# Substitutions in an antibody Fv modelled against a Paragonimus dynein light chain

The target was a dynein light chain from the lung fluke Paragonimus. Its site combined β-strands, which offer backbone hydrogen bonds and side chains to pack against, with the face of a neighbouring helix.

Target sequence: MQDNSSHELNSETAFIELNEMPVGMQADAVRFTVDAMNKNHDEGIVAAYVKRVFDRTYEPSWHCVVGRNFGSCVGHEGRSFTYFYLRENAVLLFKCG

Starting Fv: VH: QVQLVQSGAEVKKPGSSVKVSCKASGGTYRSQRNSWVRQAPGQGLEWMGWIMSQFGQTNYAQKFQGRVIITADESSNTAYMELNSLKSEDTAVYYCAKRFLQTLVLSSSKYGPDREIWGQGTMVTVSS VL: DIVLTQTPLSLPVSLGDQASISCRSSQSLLGFFGMSLLHWYLQKPGQSPKLLIYKASNLQSGVPDRFSGSGSGTDFTLKISRVEAEDLGVYFCSQTQIMRSTTFGAGTKLELK

Predicted structure:
Amino acid sequence: MQDNSSHELNSETAFIELNEMPVGMQADAVRFTVDAMNKNHDEGIVAAYVKRVFDRTYEPSWHCVVGRNFGSCVGHEGRSFTYFYLRENAVLLFKCG
Amino acid sequence: QVQLVQSGAEVKKPGSSVKVSCKASGGTYRSQRNSWVRQAPGQGLEWMGWIMSQFGQTNYAQKFQGRVIITADESSNTAYMELNSLKSEDTAVYYCAKRFLQTLVLSSSKYGPDREIWGQGTMVTVSS
Amino acid sequence: DIVLTQTPLSLPVSLGDQASISCRSSQSLLGFFGMSLLHWYLQKPGQSPKLLIYKASNLQSGVPDRFSGSGSGTDFTLKISRVEAEDLGVYFCSQTQIMRSTTFGAGTKLELK
């Protein structure tokens, strides 16, 4: 059970708790979050960036929460939800509206 | 293959403390979350807490809050559980479990495996 | 706190029987929209628990397809289509609140008649 690609953990690796979006869309979510975090450590600025890029890329309305520890209860459209850990944060991204 | 090896059985007196280790070996996976679960003789499973070893965050079951300390040493791939102020009702087998969350690696756009691996258990006997 | 209630606590079977084990949550896991995840474990005599089914219905790698899981909300079921000797032991359901806690059901002992 050894896969060389699965052994390349780095600061761009997302740890997936829940995902209800296609792999390409999830890869975008992770990439945009990495891009945002590389520019700014503020969780609100990161969340706003990811939400805005997702609205532009996948049509509105997306919502994003970034933080170390939060509770949530949300409704979402099908195939439009992801929840993952990246670096120091949990990231919740979903479409509703 | 990743294996979790726990420290050996311990016999303790009431009021003392125990520290159980759990070392990951035999593979190149890195765990996201280390959980500790105990099982008293003839009883079911009881969650004690977890640590997210890369992030250092812990969470403890209410029953053990104030008595349990869970730590991890990433350099040695070892997690630890310390239980203080032992009582006879703490006699149990103590298990560690590591959850390897599915990862997404951007360079390949591939998902890694999702696995959960348990250690062999450590018997802790508390007797006067 | 979420309480998981398993029924039955003991399930006598003959080899080849179909077996069904129930787990009921004190709170809906749907209202937590996937922040609480339901899993199934088997503990064989003298062994540590082994994950069989995660997220209610997904078989862990290496688990035979005679096992299945179903349910949502408060009511969850594990089924074995044809019980084999290696399936005997105690089955636990568990729920994990992401970033918070885990709880276990009391267990169901699958044993020969």

Binder residues carry the prefix H: (heavy chain) or L: (light chain), and target residues have none. Numbering is sequential along each chain and follows no antibody scheme. All structures and outcomes came from computation, and none was measured in the laboratory.

In the starting model, CDR-H3 lay along a target strand, with backbone hydrogen bonds from H:Q102 to I16 and from H:L104 to A14. H:L104, H:L106 and H:Y111 covered the helix, H:M52, H:F55 and H:L101 gathered around Y85, and H:R33 formed a salt bridge with E17. Each trial was made from, and compared with, the best design up to that point, called the parent sequence.

## Trial 1

H:T28Q/H:R33N/H:T103F underperformed in silico. H:R33 had paired with E17 and H:T103 had rested on T13 and F15, whereas H:T28 had no stable contact. The variant could not be placed reliably, so the lost charge and the added bulk were only possible causes.

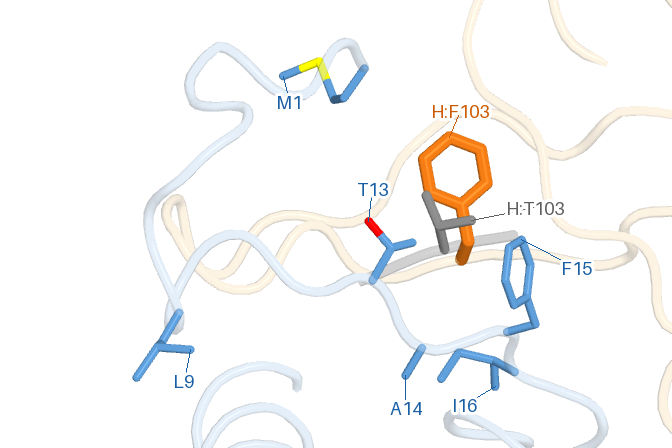
H:T103F is shown near T13, A14 and F15, with the old side chain gray, the new one orange and target residues blue. The close-ups each come from a single predicted structure, whose polar contacts are dashed; only those that persist from model to model count as bonds in the text.

## Trial 2

H:Y29F was predicted to be harmless. Neither ring engaged the target steadily, which probably made the hydroxyl dispensable. As with every tie, the parent sequence was retained.

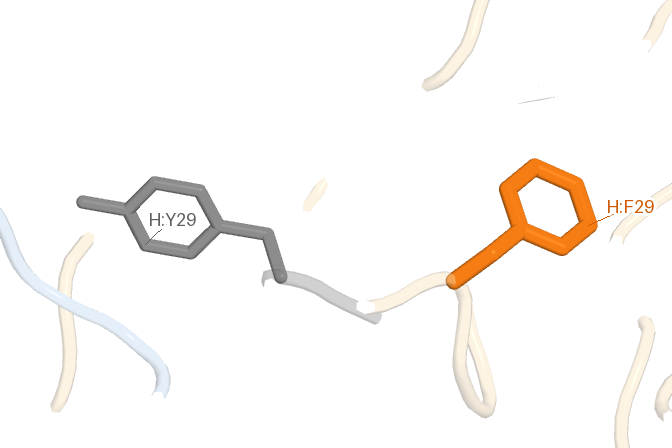
H:Y29F is shown with the old binder laid onto the new pose and no target residue close enough to draw.

## Trial 3

With H:F55N/H:L104K/H:S107E, computed binding fell sharply. H:F55 had covered Y85 and E88, H:L104 had nestled against Q26, A27 and V30, and H:S107 had no regular partner. No dependable pose emerged, but replacing two hydrophobic contacts with polar side chains plausibly weakened the packing.

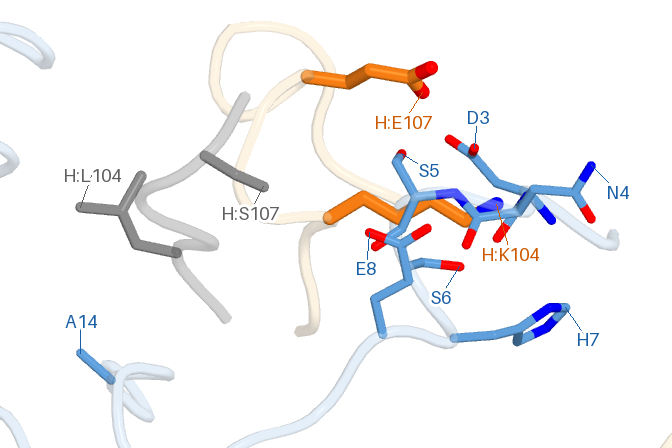
H:L104K/H:S107E is superimposed on the earlier pose, near H7, E8 and A14.

## Trial 4

H:L106F/L:G34A/L:L37P was computed to be unfavorable. Of the three, only H:L106 had made steady contacts, with A27, V30 and R31. A phenyl ring might have crowded the helix, or proline might have distorted CDR-L1, but the pose was too uncertain to tell.

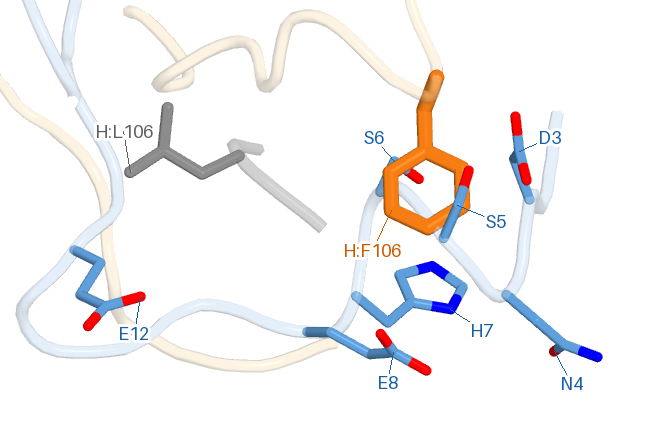
H:L106F is laid onto the earlier pose, near H7, E8 and E12.

## Trial 5

Computed binding went down with H:L106V/H:Y111L/L:G31L. The variant shortened two side chains facing the helix and removed the hydroxyl of H:Y111, a residue that had hydrogen-bonded to Q26. L:G31 had made no lasting contact. No trustworthy pose was found, and no single substitution could be blamed.

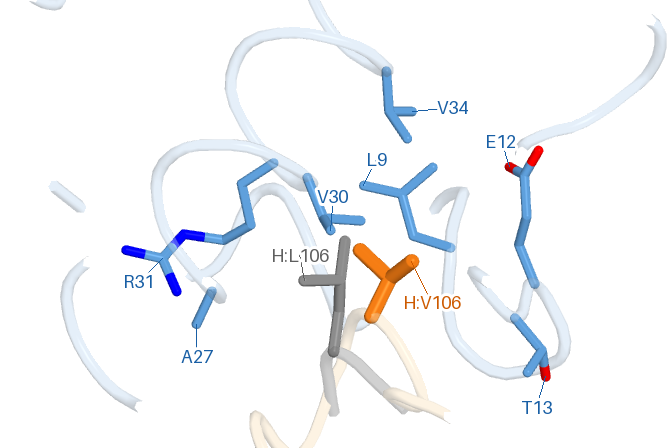
H:L106V is shown with A27, V30 and R31.

## Trial 6

H:R33N/H:M52L/L:F33W was predicted to be harmful. The original residues had contacted E17, Y85 and F81, respectively, and their replacements could not be positioned with confidence. H:R33N also appeared in trial 1, casting suspicion on the lost salt bridge without isolating it.

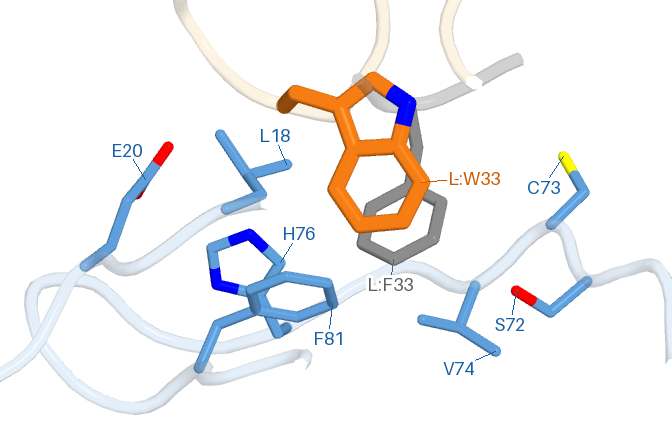
L:F33W is shown with L18, V74, H76 and F81.

## Trial 7

H:V105D outperformed the parent sequence in silico and was carried forward. Valine had only grazed E8, whereas aspartate lay against H7. H:T103 also gained a hydrogen bond to H7, and L:M35 settled against L18. A carboxylate may have suited the target's polar N-terminal segment better than a hydrocarbon did.

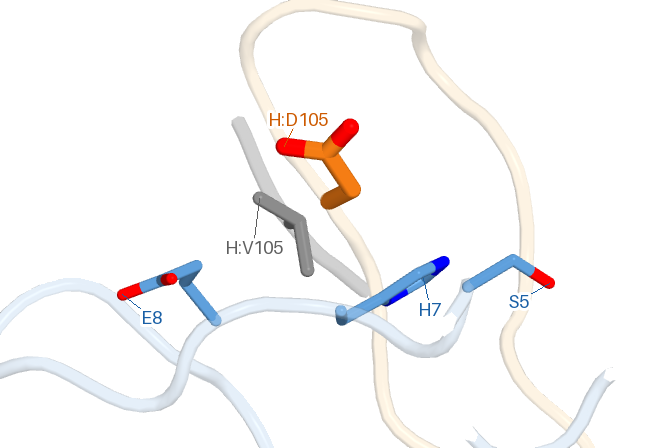
H:V105D is shown with S5, H7 and E8.

## Trial 8

H:R30I/H:L106V/H:S109A left computed binding about level and was not kept. H:I30 lacked the arginine's contact with L9, H:V106 retained only V30 of the leucine's partners, and H:A109 skimmed V23 and A27 as serine had. H:D105 also parted from H7. The lost contacts were perhaps individually unimportant, although compensation among the substitutions was possible.

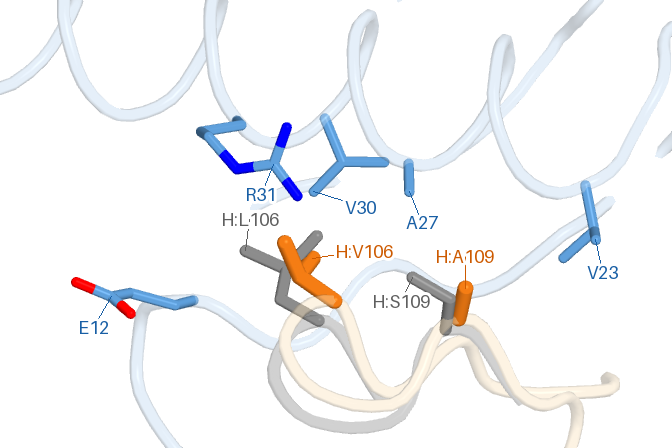
H:L106V/H:S109A is shown with V23, A27, V30 and R31.

## Trial 9

H:T103V was computed to be neutral and was not adopted. Valine, shaped much like threonine, preserved the packing against T13 and F15. The hydrogen bond to H7 disappeared, as did a contact between H:Q32 and F15, suggesting that shape mattered more here than the hydroxyl.

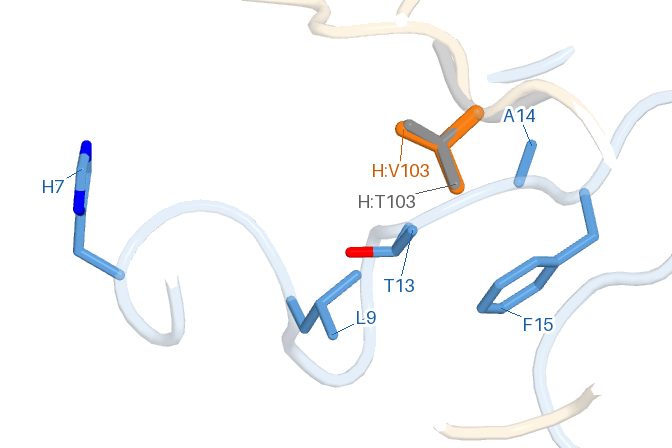
H:T103V is shown with H7, T13 and F15.

## Trial 10

H:R115M was predicted to be very harmful. The arginine had merely brushed D3, and the variant had no reliable pose, so the contacts did not explain so large an effect. One possibility was that H:R115 supported the conformation of CDR-H3.

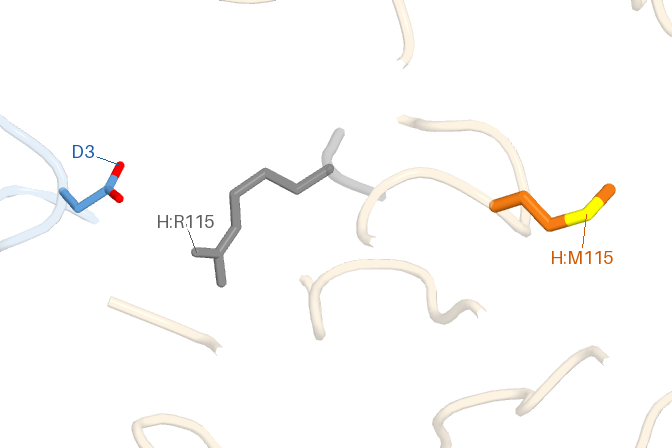
H:R115M is superimposed on the earlier pose, near D3.

## Trial 11

L:F33L made little difference to computed binding and was set aside. In the parent sequence, the phenylalanine by now only grazed V74 and H76. Leucine rested against C73, and H:Q54 gained a hydrogen bond to the backbone of R87. An aromatic ring seemed unnecessary here.

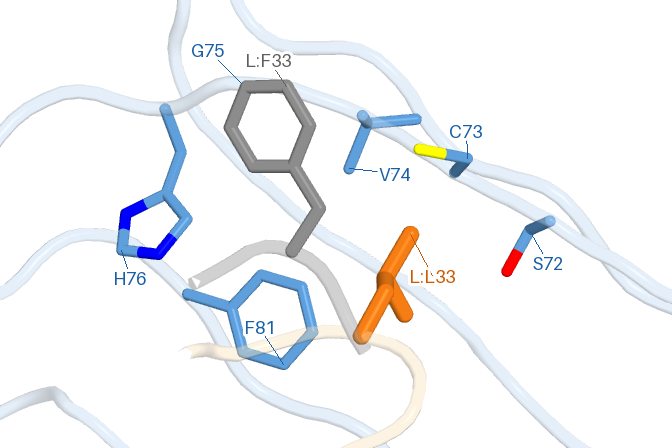
L:F33L is shown with C73, V74 and H76.

## Trial 12

L:M35V underperformed in silico. Methionine had lain against L18 and E20, which the shorter, branched valine scarcely reached. The binder shifted, losing the H:R33 salt bridge to E17 and the H:M52 contact with Y85. The methionine's reach may therefore have helped to orient the whole Fv.

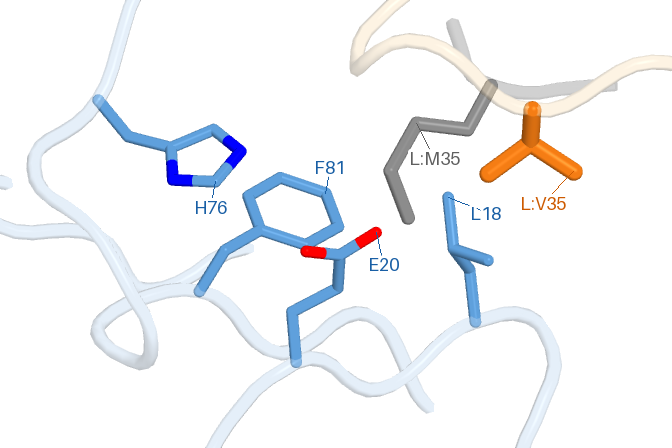
L:M35V is shown with L18 and E20.

## Trial 13

H:Y111F lowered computed binding. The ring still packed against I16, V23 and Q26, but the hydrogen bonds to N19 and Q26 were gone. Because only a hydroxyl had been removed, those bonds were the likely cause, in contrast to the same substitution outside the interface in trial 2.

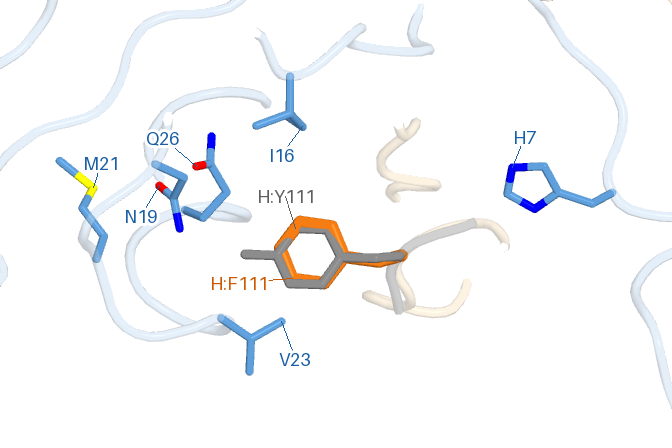
H:Y111F is shown with I16, N19, V23 and Q26.

## Trial 14

H:Q102E/H:L104Y/L:F32P was computed to be favorable and became the parent sequence. Both heavy-chain positions kept their backbone hydrogen bonds. H:E102 added packing against I16, H:Y104 covered A27 and V30 but no longer Q26, and L:P32 lightly met V74, G75 and H76.

Nearby, H:L106 left A27 and V30 and formed a backbone hydrogen bond with E12, H:D105 bonded to T13, and H:L101 reached E17. The longer strand pairing plausibly explained the gain, although no one substitution could be credited.

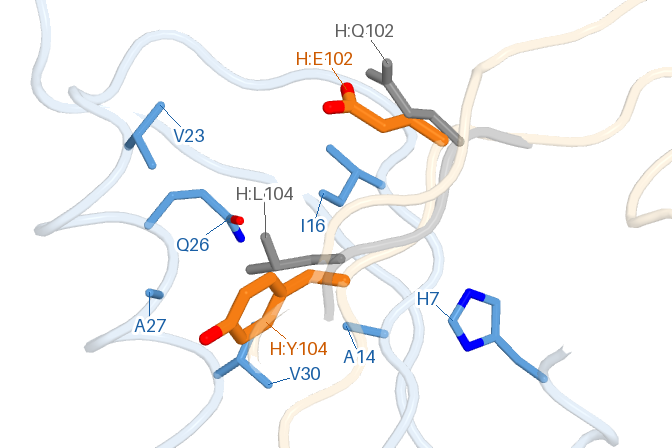
H:Q102E/H:L104Y is shown with A14, I16, A27 and V30.

## Trial 15

H:L101I drove computed binding steeply down. Leucine had fitted among F15, I16, E17 and Y85, whereas isoleucine retained only F15. The pose moved, and new contacts of H:F55 with E88 and L:M99 with Y85 did not compensate. Isoleucine has the same size as leucine but branches closer to the backbone, so shape was probably decisive.

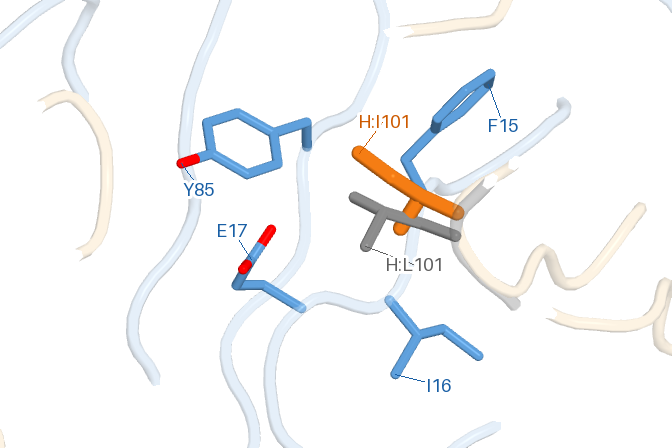
H:L101I is shown with F15, I16, E17 and Y85.

## Trial 16

H:G27R/H:L101I/H:Y104F underperformed badly in silico. H:G27 had no stable contact, H:Y104 had covered A27 and V30, and the variant gave no credible pose. H:L101I alone had produced a large drop, so little could be inferred about the other two substitutions.

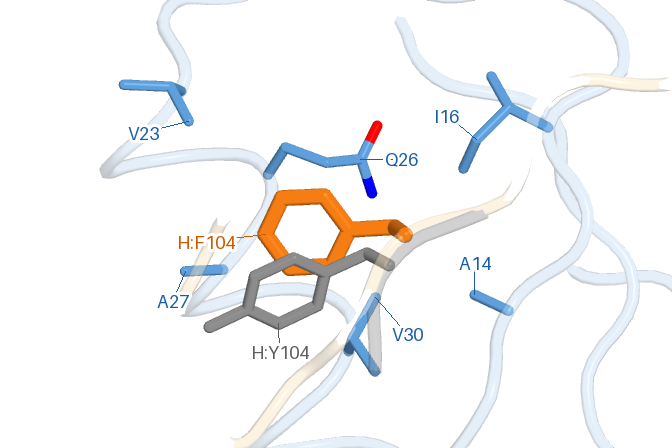
H:Y104F is shown with A14, A27 and V30.

## Trial 17

Computed binding went up with H:S31G/L:F33A/L:L37V, and all three were carried forward. In the parent sequence, L:F33 had come to lie against L18, F81, Y83 and L92. Alanine instead packed against V74 and formed a backbone hydrogen bond with it. L:V37 gained contact with L18, L:M35 with Y83 and L:M99 with Y85, while H:G31 just reached F15. Removing the ring may have let CDR-L1 settle differently, but the substitutions were not tested separately.

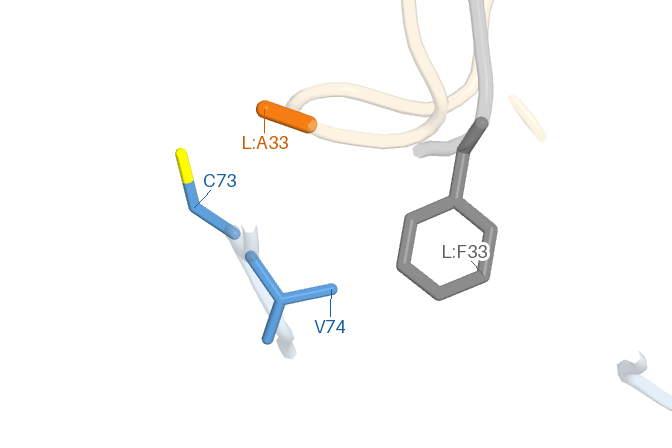
L:F33A is shown near C73 and V74, with the old binder laid onto the new pose.

## Trial 18

H:Y111R was predicted to be harmless but was not retained. Arginine lost the contact with I16, yet still packed against V23 and hydrogen-bonded to Q26 and the V23 backbone. The backbone of H:F55 also gained a bond to R68. Together with trial 13, this suggested that hydrogen bonding mattered more here than aromaticity.

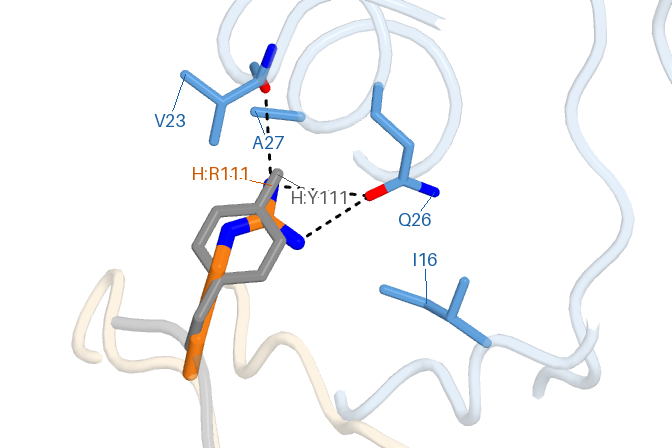
H:Y111R is shown with I16, V23 and Q26.

## The resulting design

The best design came from trial 17 and carried H:S31G/H:Q102E/H:L104Y/H:V105D/L:F32P/L:F33A/L:L37V. It far outperformed the starting Fv in silico, and its interface was predicted with moderate confidence.

Final Fv: VH: QVQLVQSGAEVKKPGSSVKVSCKASGGTYRGQRNSWVRQAPGQGLEWMGWIMSQFGQTNYAQKFQGRVIITADESSNTAYMELNSLKSEDTAVYYCAKRFLETYDLSSSKYGPDREIWGQGTMVTVSS VL: DIVLTQTPLSLPVSLGDQASISCRSSQSLLGPAGMSVLHWYLQKPGQSPKLLIYKASNLQSGVPDRFSGSGSGTDFTLKISRVEAEDLGVYFCSQTQIMRSTTFGAGTKLELK

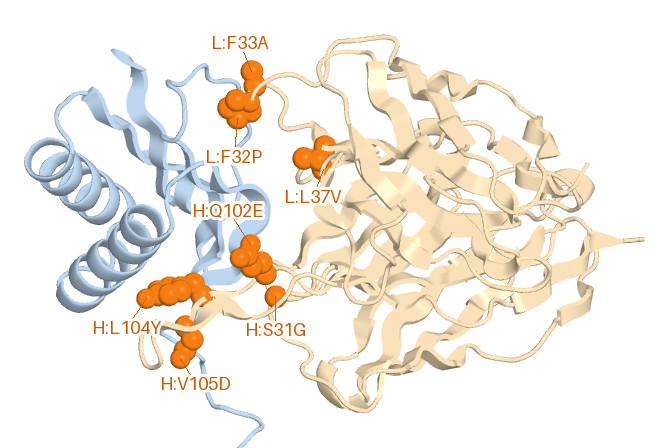
The whole final complex is shown with the target pale blue, the binder pale orange and side chains that differ from the start as orange spheres.

## What this target wants from a binder

The predictions favored a CDR-H3 paired with the target backbone, through H:E102 at I16, H:Y104 at A14 and H:L106 at E12. Along this stretch, they preferred leucine at H:101, wedged between F15 and Y85, and aspartate over valine at H:105. H:103 accepted either of two small branched residues, threonine or valine. H:111 appeared to need a long hydrogen-bond donor, such as tyrosine or arginine, that could reach Q26.

Around this core, the best model kept H:R33 opposite E17 and the hydrophobic H:M52 and H:F55 on Y85, although none was tested alone. Its CDR-L1 combined compact residues at L:32, L:33 and L:37 with the longer methionine at L:35.

The predictions argued most clearly against isoleucine at H:101 and methionine in place of H:R115, followed by phenylalanine at H:111 and valine at L:35. Combined substitutions also counselled caution about removing the charge at H:33, adding a bulky ring at H:103 or H:106, or replacing the packing residues at H:55 and H:104 with strongly polar ones.